# Nanobody variants against a transcriptional regulator

Target, a transcriptional regulator or one domain of it: MQDLAELTTTTQSPPAPPSEMARSAEAAAAYLKTLAHEGRLMILCHLGSGEKSVGELENLLEIRQAAVSQMLARLREEGLVTTRREGKTIFYSLADENTYEVIGLLYRLFCSPEGKDTTRTSC

Starting nanobody, numbered sequentially rather than by an antibody scheme: DVQLVESGGGLVQPGGSLRLSCAASGFTSSIESMGWFRQAPGKEREFIGAIFIKDDFIWYAYSEKGRFTISRDNSKNTLYLQMNSLRPEDTAVYYCAAKYRIVDSGDYDYYWGQGTLVTVSS

Computed backbone of the complex, before any changes:
């Protein structure tokens, strides 16, 4: 793996392949773009308090099932949620510890009673 | 087979404390986390928090108010729930659960204990 400084200064030879940092930045940007949606953030915030079915999320968000299902499909495609089947019901939960950490930080900043600004978005 | 046995429930006065234990055995590599749930009479089962087995990362339901603490012993076969400042609304059956990944699907499910009753009453 080449030094990052060497990758950023090469102008007289063929461009180096994308660095590990560039691929990591692309992945991080895609992750943040998935989070940059109020409805998807609200879903993730609710899932931070445990698994929920589509019906439970409909009630909590007061949004039609089709819209909730579309948002969940996007979240699953990006690897932010996983599922569990119980009979005919499908439950969703946050996919891993990293997602719990990121959404937990956002929850503490904007949704927690201990937050300093209670006029911000609540979950 | 995964087996989970809760203990430590009982009657406690408001403002009191109680520590629940979950003795676990039969774990496989597919177990991702262990955690605590509760179910009050007439309500749906509610997630409290869990510990991720890989790195001992502890996470609580975001709505949890900081009165409960999860820990695990050094042998990693007993999970604890320390409950402080208990209120009547904490009255519930408390369940230990082990979350596992279903092979090659990315989906999950739980193994459940039988539960231990906690009653908070004057």
């Amino acid at each position: 793996m080449q030094d990052l400084a060497e990758l950023t200064t090469t102008t007289q030879s063929p461009p180096a392949p994308p660095s590990e940092m560039a691929r990591s930045a692309e992945a991080a940007a895609a992750y943040l773009k998935t989070l940059a949606h109020e409805g998807r953030l609200m879903i993730l915030c609710h899932l931070g308090s445990g698994e929920k079915s589509v019906g439970e999320l409909e009630n909590l968000l007061e949004i039609r099932q089709a819209a909730v299902s579309q948002m969940l499909a996007r979240l699953r495609e990006e690897g932010l949620v996983t599922t569990r089947r119980e009979g005919k019901t499908i439950f969703y939960s946050l996919a891993d510890e990293n997602t719990y950490e990121v959404i937990g930080l956002l929850y503490r900043l904007f949704c927690s009673p201990e937050g300093k600004d209670t006029t911000r978005t609540s979950c | 087979d995964v087996q989970l046995v809760e203990s430590g429930g009982g009657l406690v006065q408001p403002g009191g404390s109680l520590r629940l234990s979950c003795a676990a055995s039969g774990f496989t590599s597919s177990i991702e986390s262990m955690g605590w749930f509760r179910q009050a009479p007439g309500k749906e089962r509610e997630f409290i928090g869990a510990i991720f087995i890989k790195d001992d990362f502890i996470w609580y339901a975001y709505s949890e108010k900081g009165r409960f603490t999860i820990s695990r012993d050094n042998s990693k076969n007993t999970l604890y729930l320390q409950m402080n400042s208990l209120r009547p609304e904490d009255t519930a059956v408390y369940y230990c659960a082990a979350k596992y990944r279903i092979v090659d699907s990315g989906d999950y499910d739980y193994y459940w204990g039988q539960g231990t009753l906690v009653t908070v009453s004057s």

All structures and binding effects described here came from prediction, not measurement.

Variant 1. F52W/K54S/D109T seemed to diminish predicted affinity sharply. In the parent sequence, CDR2 residues Phe52 and Lys54 met target Glu97 through packing and a salt bridge, respectively, while CDR3 Asp109 paired with target Arg84. The variant could not be placed reliably, possibly because both charge pairs were removed.

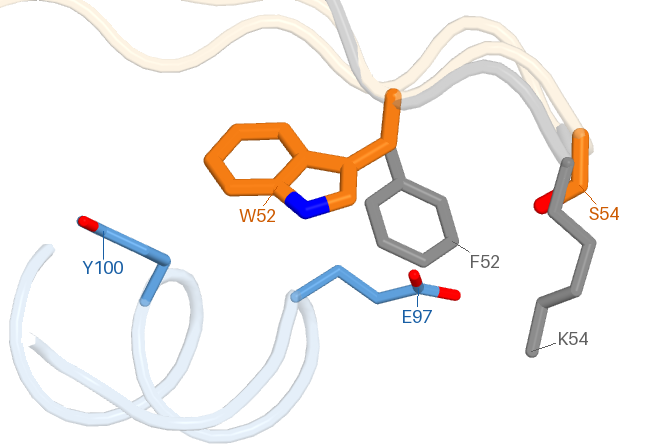
F52W/K54S on the parent pose near target Glu97 and Tyr100, with old side chains gray, new ones orange and target residues blue. Throughout, dashed lines are the polar contacts of just the one model drawn; the discussion ignores those that don't recur across predictions.

Variant 2. F57S/D109L, compared with the parent sequence, produced much looser predicted binding. Binder Phe57 had rested against target Glu97 and Glu101. Serine offered far less packing surface, and leucine could not form a salt bridge with target Arg84. Either loss may explain why no dependable complex emerged.

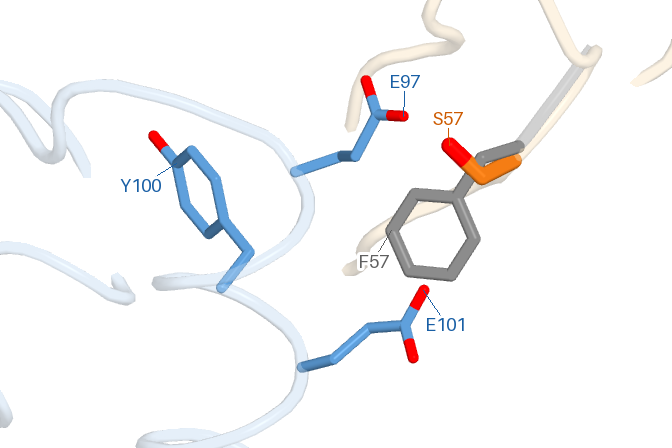
F57S on the parent pose, with target Glu97, Tyr100 and Glu101.

Variant 3. With K99R/V103P, modelled binding suffered badly. In CDR3, Lys99 had hydrogen-bonded to target Ser93, while Val103 made no lasting contact. Proline restricts the backbone and may have reshaped the loop, but the variant gave no trustworthy structure to check.

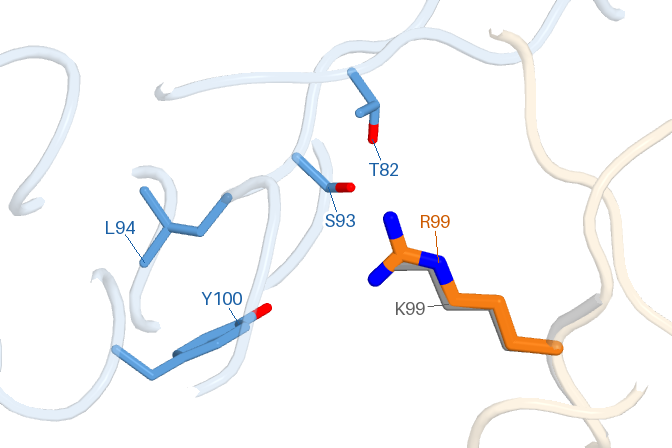
K99R on the parent pose, with target Thr82, Ser93 and Leu94.

Variant 4. The W59V/D107Q/Y110E mutant looked like a large step backward in prediction, with no settled pose. Binder Trp59 had packed against target Tyr100, Asp107 had paired with target Arg76, and Tyr110 had leaned on target Arg84. Giving up two aromatic rings and a salt bridge plausibly weakened several parts of the interface at once.

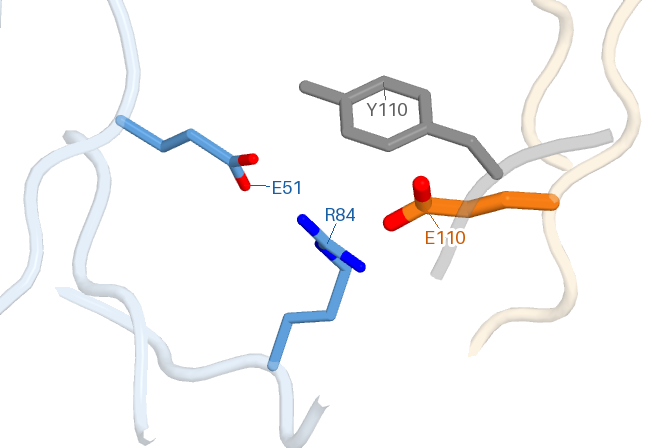
Y110E on the parent pose, with target Glu51 and Arg84.

Variant 5. D107E/D109R/Y110F appeared to reduce computed affinity greatly, leaving the binder's position uncertain. Two substitutions were conservative, but D109R put a positive charge where an acid had faced target Arg84. Repulsion was a reasonable suspect, although that substitution was not tested alone.

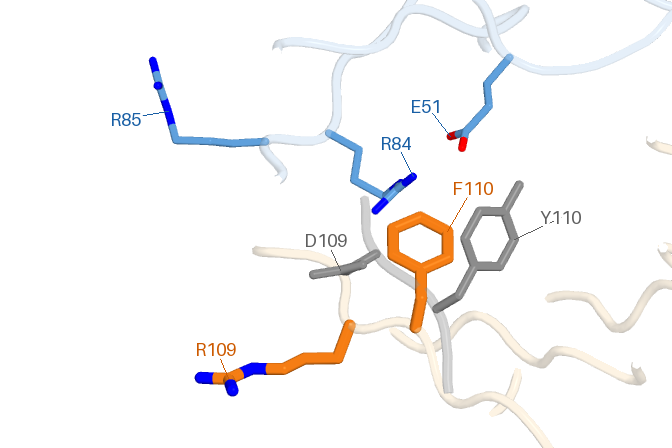
D109R/Y110F on the parent pose, with target Glu51, Arg84 and Arg85.

Variant 6. E32D/K99R/V103P gave far weaker predicted binding than the parent sequence. It repeated variant 3 and also shortened CDR1 Glu32, which had no regular contact with the target. Again no reliable complex formed, so the added substitution offered no rescue.

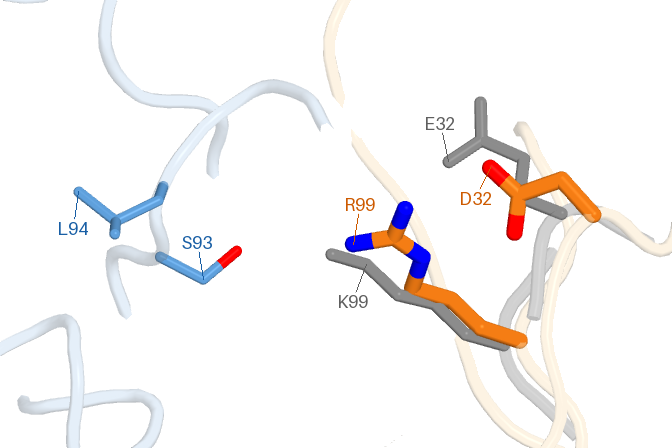
E32D/K99R on the parent pose, with target Ser93 and Leu94.

Variant 7. For D56G/K99R, predicted binding deteriorated severely. Binder Asp56 had no persistent target partner, and arginine kept the charge of Lys99, so the contacts did not explain the loss of a defined pose. Glycine may have made CDR2 too flexible.

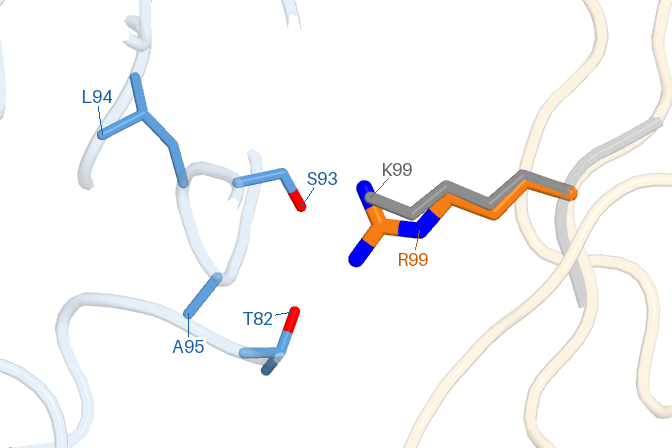
K99R on the parent pose, with target Ser93, Leu94 and Ala95.

Variant 8. The D55S/D107N mutant looked like a large predicted improvement and became the parent sequence. Binder Asp55 had held a negative charge close to target Glu97, whereas Ser55 hydrogen-bonded to it. Binder Asn107 kept the contacts with target Thr83 but traded the salt bridge to target Arg76 for a hydrogen bond. Elsewhere, binder Trp59 gained packing against target Gly104, and binder Tyr62 lost hydrogen bonds to the target backbone at Gly48, Tyr100 and Gly104. Relief of repulsion at position 55 was the likeliest benefit, though the two substitutions were not separated.

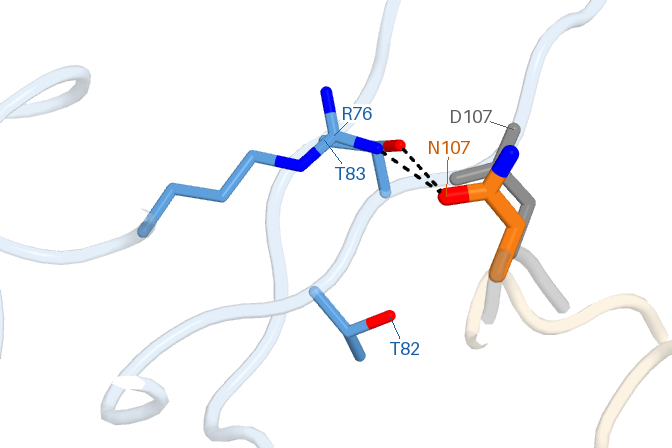
D107N with target Arg76, Thr82 and Thr83.

Variant 9. W59T/Y108E seemed to lower modelled affinity steeply. Binder Trp59 had hydrogen-bonded to the backbone of target Gly48 and covered target Tyr100 and Gly104. Binder Tyr108 had lain across target Thr82, Thr83, Arg84 and Ser93 and hydrogen-bonded to target Glu51. No convincing pose remained, perhaps because both rings were gone and a new acid was introduced near Glu51.

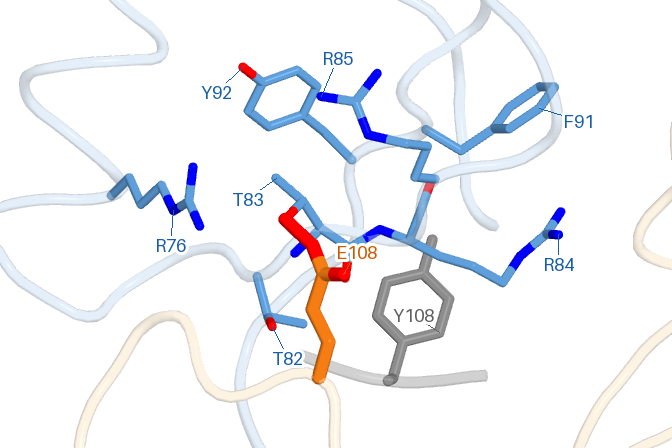
Y108E with target Arg76, Thr82, Thr83 and Arg84.

Variant 10. S55D/Y108R, set against the parent sequence, produced much looser computed binding and no clear placement. It restored the acid beside target Glu97 and replaced the well-packed binder Tyr108 with a flexible, charged side chain. Both could have contributed.

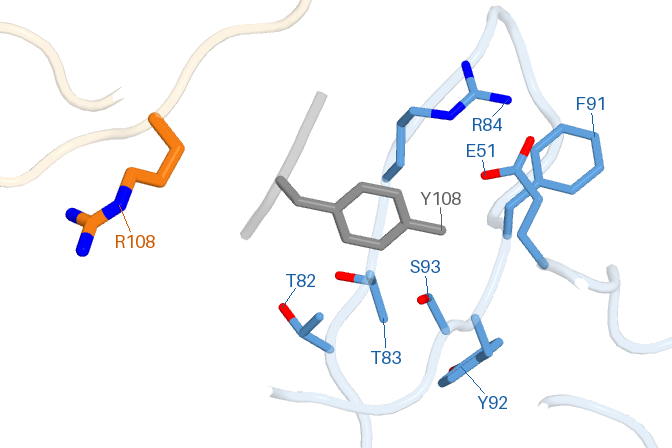
Y108R on the parent pose, with target Glu51, Thr83, Arg84 and Ser93.

Variant 11. With W59Y/D109H/Y110R, expected binding suffered heavily and the pose became unreliable. Tyrosine may not have reproduced the hydrogen bond from binder Trp59 to target Gly48. The other substitutions removed an acid and added a positive charge next to target Arg84, probably a poor electrostatic match.

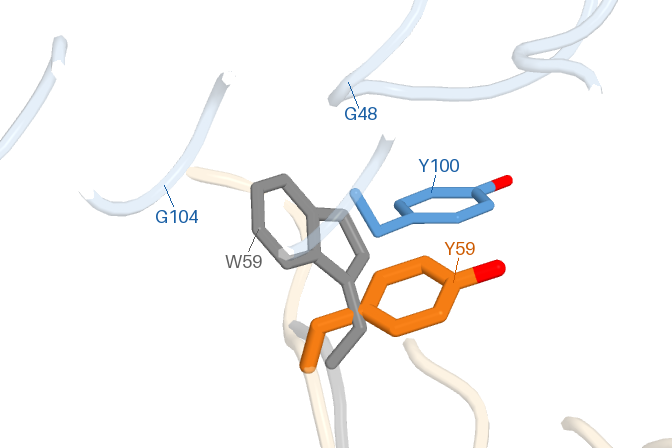
W59Y on the parent pose, with target Gly48, Tyr100 and Gly104.

Variant 12. The R101M/Y108F/Y110I mutant looked like a major setback in the model, which found no secure pose. Methionine could not replace the hydrogen bond from binder Arg101 to the backbone of target Ala95. Phenylalanine lacked the hydroxyl for target Glu51, and isoleucine offered target Arg84 no flat ring. Which loss mattered most was unresolved.

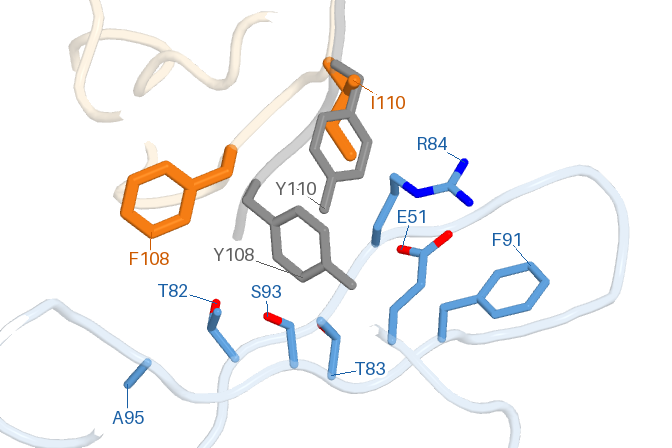
Y108F/Y110I on the parent pose, with target Glu51, Arg84 and Ser93.

Variant 13. F52Y/F57V/Y110N appeared to diminish predicted affinity greatly, and the nanobody adopted a different pose. Binder Phe52 and Phe57 had both packed against target Glu97, and Tyr110 against target Arg84. Now Tyr52 touched target Cys111, Val57 met target Cys45, His46 and Tyr107, and Asn110 reached target Pro113. The shift suggested that the original aromatics together helped to fix the orientation.

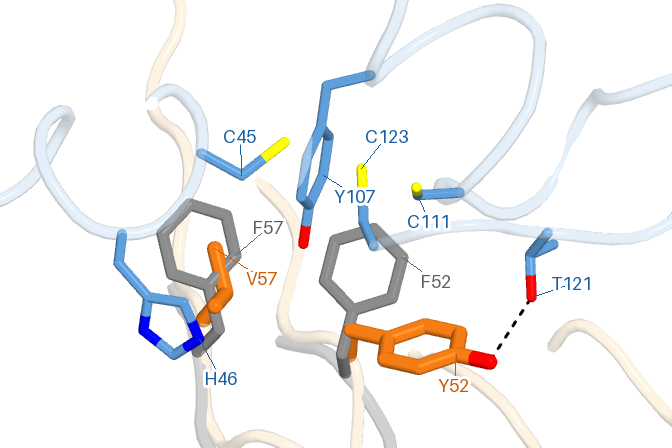
F52Y/F57V with the old binder laid onto the new pose, near target Cys45, His46, Tyr107 and Cys111.

Variant 14. K99R/S105T/N107D, compared with the parent sequence, produced tighter predicted binding and was carried forward. Binder Arg99 kept the hydrogen bond to target Ser93 and added others to the backbone of target Leu94 and Ala95, as a guanidinium group with several donors can. Binder Asp107 regained its salt bridge with target Arg76, while Thr105 made no sustained contact. No single substitution could be credited, but the result suggested that variants 3, 6 and 7 had suffered from the sequence accompanying K99R.

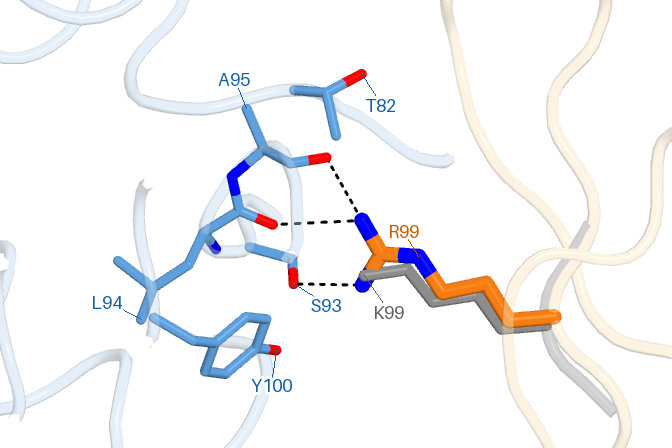
K99R with target Ser93, Leu94 and Ala95.

Variant 15. For S55D/R101L, computed binding worsened drastically, and no credible pose was found. Aspartate replaced the serine hydrogen-bonded to target Glu97 with a like charge, and leucine's side chain could not bond to the backbone of target Ala95. Each change had a parallel in an earlier decline (variants 10 and 12), but neither was isolated.

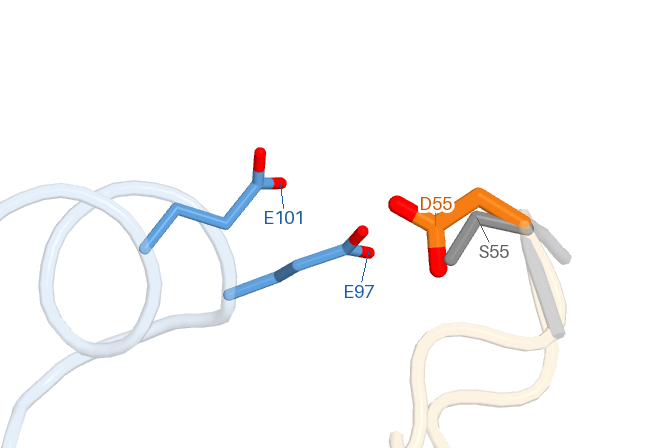
S55D on the parent pose, with target Glu97 and Glu101.

Variant 16. The F52L/F57H/W59T mutant looked like a step backward in predicted binding. Binder His57 formed hydrogen bonds to target Glu97 and Glu101. However, Leu52 kept only target Glu97, losing Asp96 and Tyr100, and Thr59 kept only target Tyr100, losing Gly48 and Gly104. The bonds from binder Ser55 to target Glu97 and binder Arg99 to target Ala95 also disappeared. The new polar contacts apparently did not make up for these losses.

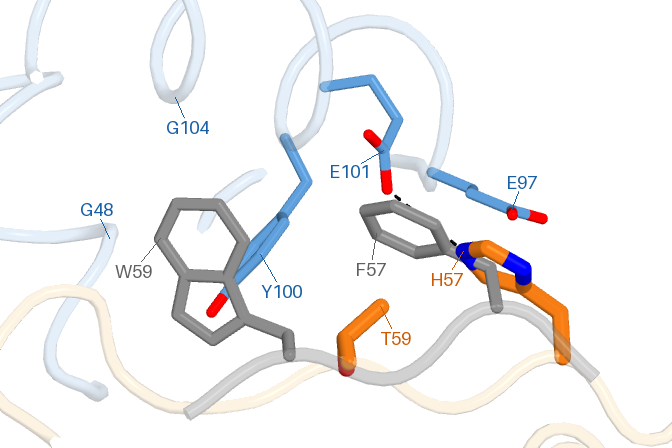
F57H/W59T with target Gly48, Glu97, Tyr100, Glu101 and Gly104.

The best design overall was variant 14, which differed from the start by D55S/K99R/S105T and was predicted to bind far better.

Final sequence: DVQLVESGGGLVQPGGSLRLSCAASGFTSSIESMGWFRQAPGKEREFIGAIFIKSDFIWYAYSEKGRFTISRDNSKNTLYLQMNSLRPEDTAVYYCAARYRIVDTGDYDYYWGQGTLVTVSS

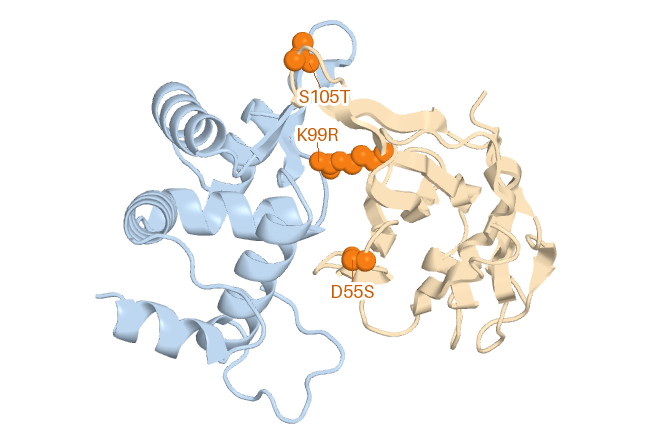
The final complex, with the target pale blue, the binder pale orange and the D55S/K99R/S105T side chains as orange spheres.

In CDR2, the predictions favored large aromatics (Phe52, Phe57 and Trp59) against the target helix bearing Glu97, Tyr100, Glu101 and Gly104, with a small, neutral hydrogen-bonding residue at binder position 55. Framework Phe47 and Tyr62, which were never varied, added contacts around target Gly48 to Gly50.

In CDR3, they favored arginines at 99 and 101 to reach the target backbone at Leu94 and Ala95, Asp107 opposite target Arg76, and Tyr108 packed along target Thr82 to Arg84 with its hydroxyl available to target Glu51. Binder Asp109 and Tyr110 completed the contacts with target Arg84.

Because the substitutions always came in groups, these preferences remained inferences. The predictions disfavored combinations that put an acid beside target Glu97, added positive charge beside target Arg84, shrank the interface aromatics or placed proline at binder position 103.